Side-chain substitutions in a minibinder against a Rhizobium ANTAR domain-containing protein

The site on this ANTAR domain-containing protein, from an unclassified Rhizobium, posed a problem of mixed chemistry. Its helices displayed leucine, valine and methionine among arginine, glutamate and glutamine, so a binder had to cover nonpolar surface while leaving polar groups paired or solvated. All structures and binding outcomes here were computed, and none came from an assay.

Target sequence: MPAPIEPIADLGLINSALKILCREAGIERDRREVLQVATLLMSLWKQGVRDQETMVELARRALAEVAPPASPGMREDASPDPC

Starting 94-residue minibinder: SEEEIIRRSRRLLRREGRKLQKVFDKIKALMEDEELSEEERERKIEEIAREFARTFGGGDEFVELAKRFLRRVVEEGLSDDAIIKGMLYVMAAA

Predicted starting complex, target first:
């Protein structure tokens, strides 16, 4: 049945972004982490983000917080820096 | 601007991400409790829908949409992925 909410064609964007981000983060099996990403995407959606690439990019940045950029100079074993 | 959007999203995630998890957990518990009468189930559905709406500042329209979604969840036994998609739908449509 169309219980999976066929009218969410407008939300295919969010579902696609969620899958992309969860796969990138390796959290597909971690329900807690998936819900955190879903929460973030909901916030972006409510603020008017309607482009998949934009949604994914902004979500990546929001999740990165103060994490060191993955610049070409690899060296991340040094020390975690909570911010 | 993008930085304002990101900042608001981070704040929401930190404050409400655990609340959304609690809502999800309550939905799962509702689905798994086969001992509920129809009246008890509807009361729990309304309670969960109001908590969901409160997490995102939603009003009565949000609550009504969430209740319809929750009835579907219980009637069909939706998977975790479908539940998350439905929660996204309620937030986006309301």
């Amino acid at each position: 049945m169309p219980a999976p909410i066929e009218p969410i064609a407008d939300l295919g964007l969010i579902n696609s972004a969620l899958k992309i981000l969860c796969r990138e983060a390796g959290i597909e099996r971690d329900r807690r982490e998936v819900l955190q990403v879903a929460t973030l995407l909901m916030s972006l959606w409510k603020q008017g983000v309607r482009d998949q690439e934009t949604m994914v990019e902004l979500a990546r940045r929001a999740l990165a917080e103060v994490a060191p950029p993955a610049s070409p100079g690899m060296r991340e074993d040094a020390s975690p820096d909570p911010c | 601007s993008e930085e304002e959007i990101i900042r608001r999203s981070r704040r929401l995630l930190r404050r409400e991400g655990r609340k959304l998890q609690k809502v999800f957990d309550k939905i799962k518990a509702l689905m798994e409790d086969e001992e509920l009468s129809e009246e008890e189930r509807e009361r729990k559905i309304e309670e969960i829908a109001r908590e969901f709406a409160r997490t995102f500042g939603g009003g009565d329209e949000f609550v009504e949409l969430a209740k319809r979604f929750l009835r579907r969840v219980v009637e069909e036994g939706l998977s975790d992925d479908a539940i998350i998609k439905g929660m996204l739908y309620v937030m986006a449509a309301a």

The binder met the target through its helices 1 and 4. Each variant was built on and compared with the reference, meaning the best design up to that point.

1. Judged against the starting design, the S9A/Y89Q variant's predicted hold on the target was firmer. In helix 1, S9 had hydrogen-bonded to target S43 and Q47, whereas alanine only grazed these and target L40 and L44. In helix 4, Y89 had lain against target I5, I8 and L11, and glutamine kept only L11. The lost contacts did not explain the gain, and neither substitution could be credited alone. The pair became the reference.

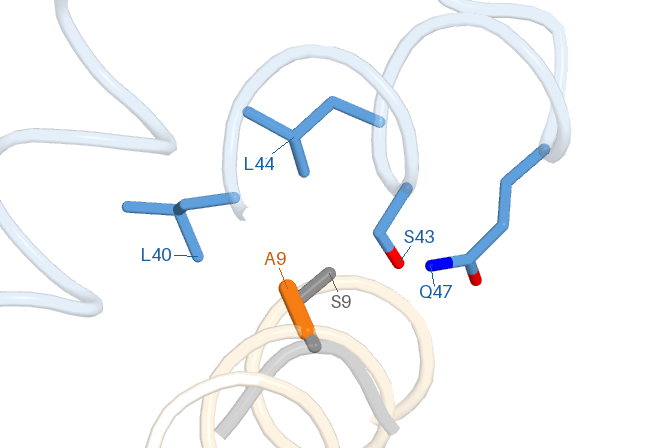
Binder S9A, with the old side chain in gray, the new one in orange, and target L40, S43, L44 and Q47 in blue. Throughout, dashed lines are the polar contacts of just the one model drawn; a bond that most other predictions lack is treated as absent in the text.

2. Per the model, L20I/Q21V probably enhanced recognition of the target. At binder position 20 in helix 1, isoleucine retained target L35 but lost T39, while valine at 21 kept target R32 and added Q36. A compact nonpolar side chain may have suited the aliphatic stems of those two polar residues, although the substitutions were not separated here. Both were carried forward.

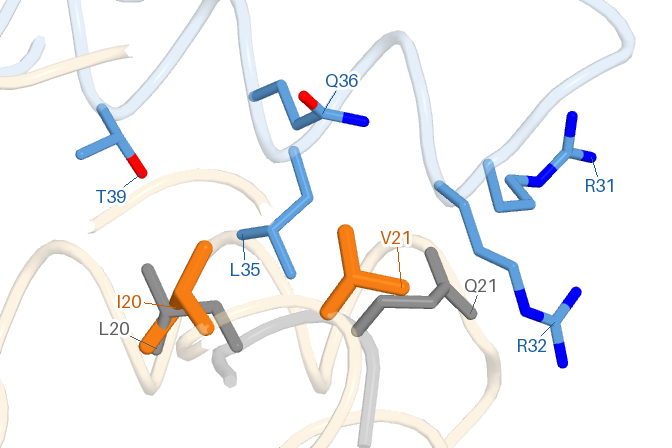
Binder L20I/Q21V with target R31, R32, L35, Q36 and T39.

3. For I5L, the computed verdict was neutral. Leucine rested against target Q47 as isoleucine had, near the start of helix 1, and a backbone hydrogen bond to that residue appeared. The two isomers seemed to cover the glutamine about equally well, and the reference kept I5.

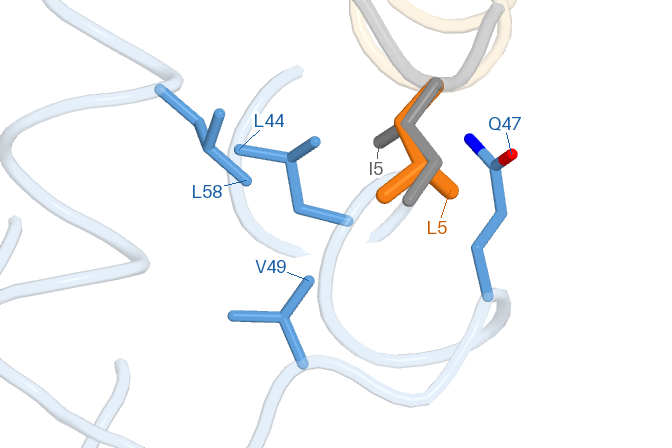
Binder I5L with target L44, Q47, V49 and L58.

4. Predicted affinity after I5L/F24Y stood level with that of the reference. Binder L5 again met target Q47, and either ring at position 24 in helix 1 lay against target R31, R32 and L35. Elsewhere, binder A9 gained contact with target L44. The added hydroxyl found no hydrogen-bond partner on the target, suggesting that the ring did the work. Neither substitution was kept.

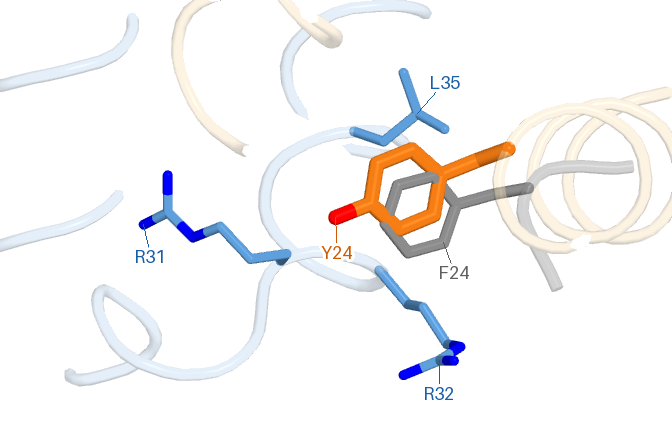
Binder F24Y with target R31, R32 and L35.

5. With L12A in the binder, the complex was expected to be more stable. This helix 1 leucine had only brushed target S43, and alanine was similarly marginal to target T39 and S43, but nearby binder A9 gained packing against target L44. Removing a bulky, little-used side chain may have let the helix settle closer. This variant became the reference.

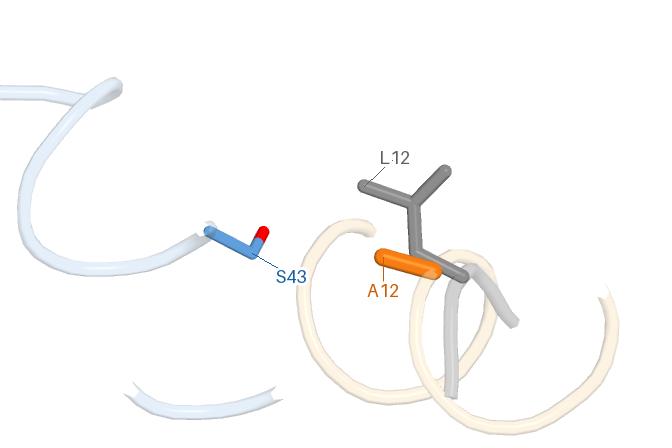
Binder L12A with target S43.

6. Against the reference, the A12L/Q89Y variant's modelled hold was looser. Binder L12 scarcely reached target T39 and S43, while tyrosine at 89 kept target L11 and exchanged target I5 for P7. Undoing the favorable L12A could have accounted for the loss, so the tyrosine's share remained uncertain. Both were discarded.

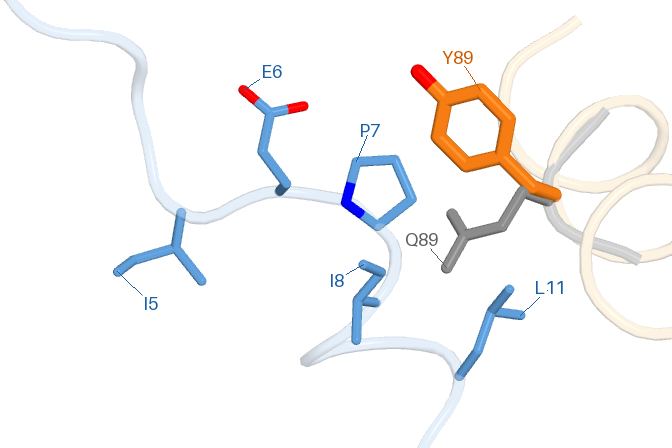
Binder Q89Y with target I5, E6, P7, I8 and L11.

7. According to the model, I6Y/A92F probably impaired recognition. Binder Y6 preserved the helix 1 contacts with target L58, R61 and A62 and added a hydrogen bond to target E65. In helix 4, A92 had touched target M42, whereas phenylalanine also reached target A9, D10, L11 and W45. Binder L13 and R14 gained contacts too, but binder E2 lost its salt bridge to target R61, binder A9 its packing on target L40, and binder R10 its hydrogen bond to the backbone of target A62. The larger rings may have shifted helix 1 out of place, and neither was retained.

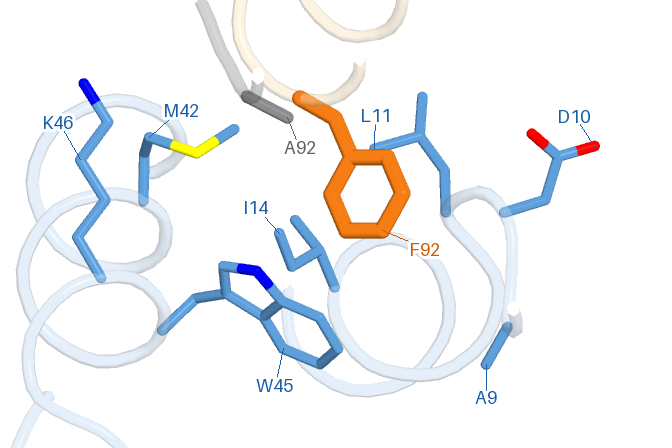
Binder A92F with target A9, D10, L11, M42 and W45.

8. The computed verdict on I5L/I20L was neutral. Binder L5 kept the packing and backbone hydrogen bond to target Q47 and also reached target L58. Either isomer at binder position 20 met target L35, suggesting that branching mattered little there. The reference was unchanged.

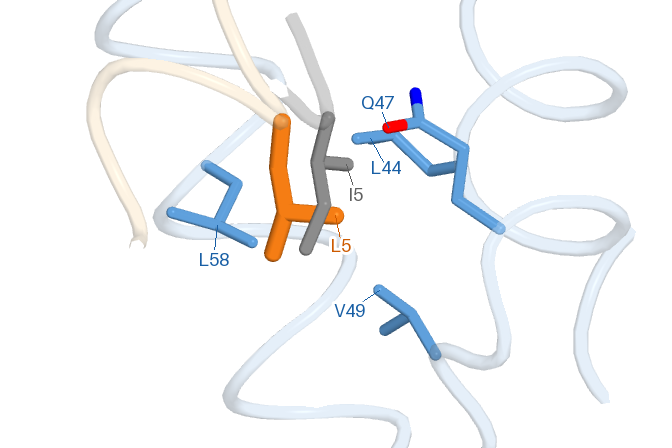
Binder I5L with target L44, Q47, V49 and L58.

9. Modelled affinity after L13I/F69M was about equal to the reference's. In helix 1, I13 added target L40 to leucine's contacts with target Q36 and V66, but binder A9 lost L40, perhaps cancelling any benefit. In helix 3, methionine touched target I5 just as F69 had. Neither substitution was adopted.

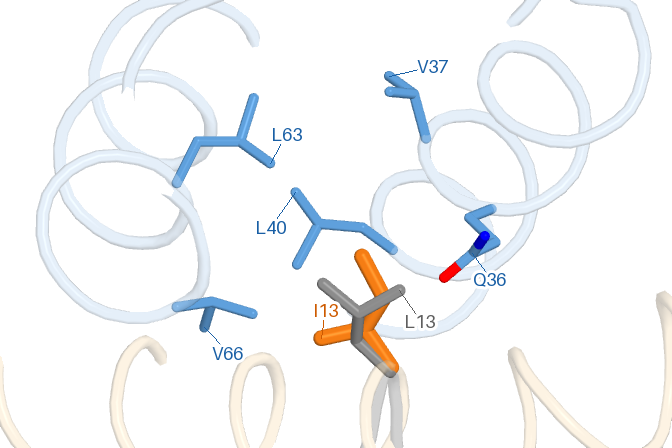
Binder L13I with target Q36, V37, L40, L63 and V66.

10. Once the binder acquired L13Y, the complex was predicted to be more stable. Leucine had reached only target Q36 and V66. Tyrosine lay against target E33, Q36, V37, L40, L63 and V66, with a hydrogen bond to E33 and a backbone hydrogen bond to Q36. Its ring apparently filled a nonpolar recess between target helices while its hydroxyl suited the polar rim. This variant became the reference.

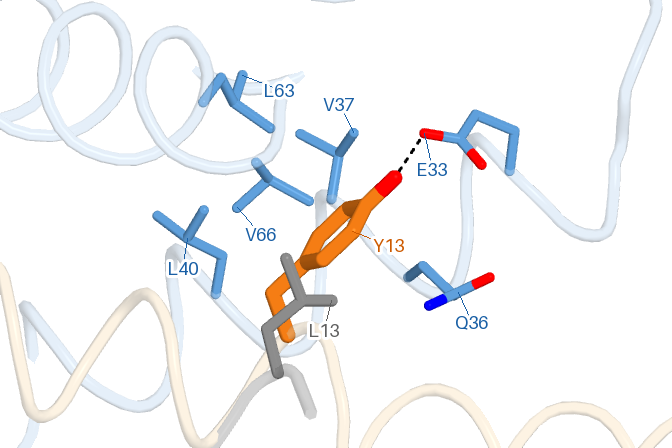
Binder L13Y with target E33, Q36, V37, L40, L63 and V66.

11. The V21A variant's predicted hold was neither firmer nor looser than the reference's. Alanine kept target R32 but lost Q36, and binder I20 came away from target L35. Target R31 switched its salt bridge from binder D81 to D80 and lost contact with binder I84. This region seemed able to rearrange at little cost, and V21 stayed.

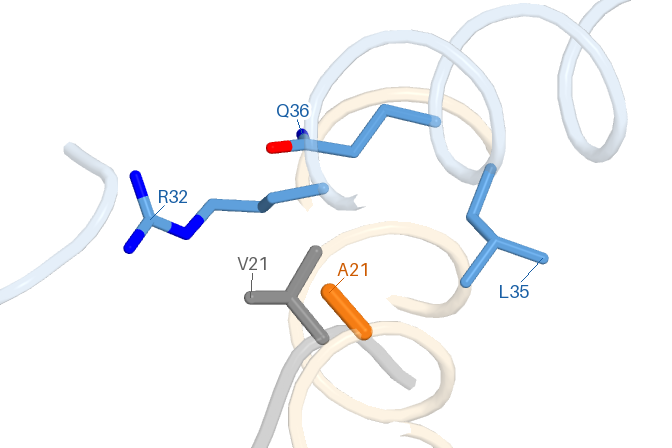
Binder V21A with target R32, L35 and Q36.

12. Per the model, Y13W probably weakened recognition. Tryptophan still met target Q36, L40 and L63, but lost E33, V37 and V66 along with both hydrogen bonds. The wider indole, which has no hydroxyl, seemed a poorer match in both shape and polarity. The reference kept Y13.

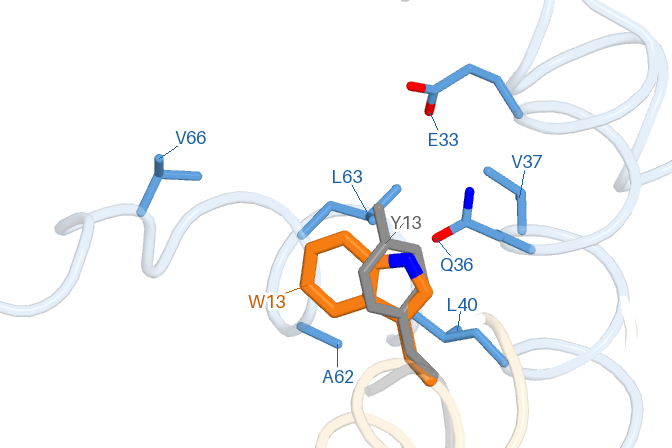
Binder Y13W with target E33, Q36, V37, L40, L63 and V66.

13. For R14L, the predicted verdict was neutral. The helix 1 arginine had leaned on V66 in a target loop, which the shorter leucine hardly reached. That contact evidently contributed little, and the reference was unchanged.

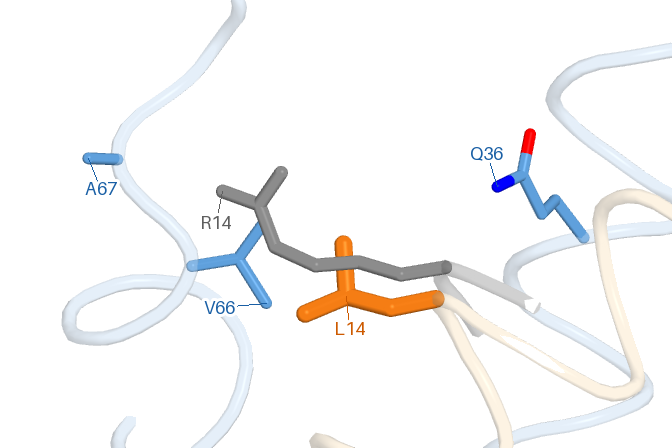
Binder R14L with target Q36, V66 and A67.

14. Computed affinity after D80L stood level with that of the reference. Both side chains lay against target R31 from helix 4, and binder K28 now approached the like-charged target R32. In the reference, binder D81 supplied the salt bridge to R31, which may explain why the charge at 80 was dispensable. The substitution was not kept.

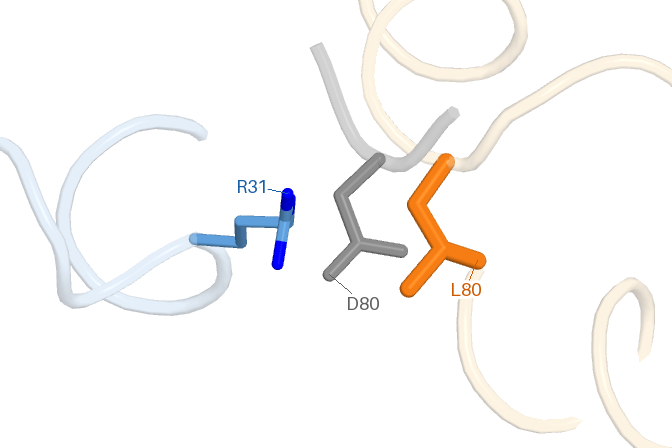
Binder D80L with target R31.

15. With R10K/Y13L, the complex was expected to be less stable. Lysine in helix 1 reproduced arginine's packing on target A62, E65 and V66 and its salt bridge to E65. Leucine at 13 retreated to target Q36 and V66 and lost both hydrogen bonds. Given the earlier result for L13Y alone, removing the tyrosine was the likely cause. Both were discarded.

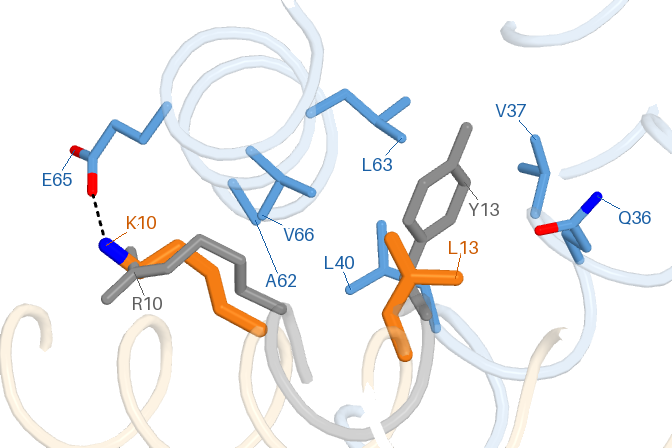
Binder R10K/Y13L with target Q36, V37, L40, A62, L63, E65 and V66.

16. Judged against the reference, the D25Q/A92L variant's predicted hold was looser. Glutamine in helix 1 gave up the salt bridge from D25 to target R32. Leucine at 92 added target I14 to alanine's contacts with L11 and M42, but neighboring binder M91 lost its backbone hydrogen bond to target K46. The missing charge, crowding in helix 4, or both could have been responsible. Neither substitution was retained.

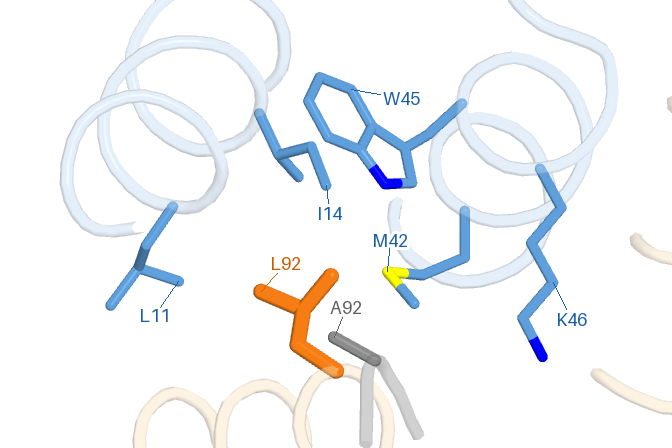
Binder A92L with target L11, I14, M42, W45 and K46.

The best design was variant 10, which carried S9A/L12A/L13Y/L20I/Q21V/Y89Q. It was predicted to bind far better than the starting design, and its interface was modelled with confidence.

Final sequence: SEEEIIRRARRAYRREGRKIVKVFDKIKALMEDEELSEEERERKIEEIAREFARTFGGGDEFVELAKRFLRRVVEEGLSDDAIIKGMLQVMAAA

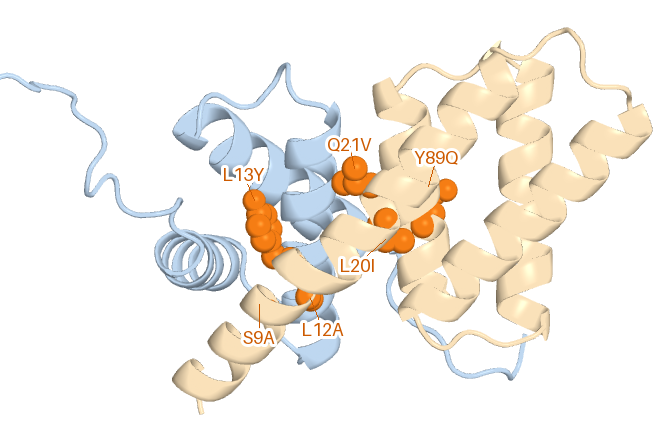
The final complex, with the target in pale blue, the binder in pale orange, and side chains that differ from the start as orange spheres.

The predictions favored tyrosine at binder position 13, where it covered target V37, L40, L63 and V66 and hydrogen-bonded to target E33, and a small alanine at 12. They also favored binder A9 with Q89 and I20 with V21, though only as pairs. Around these, nonpolar binder I6 covered target L58, binder F24, I84 and M87 gathered on target L35, and binder L88, M91 and A92 covered target M42. Binder E2, R10, D25 and D81 supplied opposite charges for target R61, E65, R32 and R31, respectively.

Binder positions 5, 14, 20, 21, 24, 69 and 80 tolerated the alternatives tried. The predictions disfavored leucine at 12 and leucine or tryptophan in place of Y13. Less certainly, because the substitutions came in pairs, they argued against bulk at 6 or 92 and against removing the acid at 25.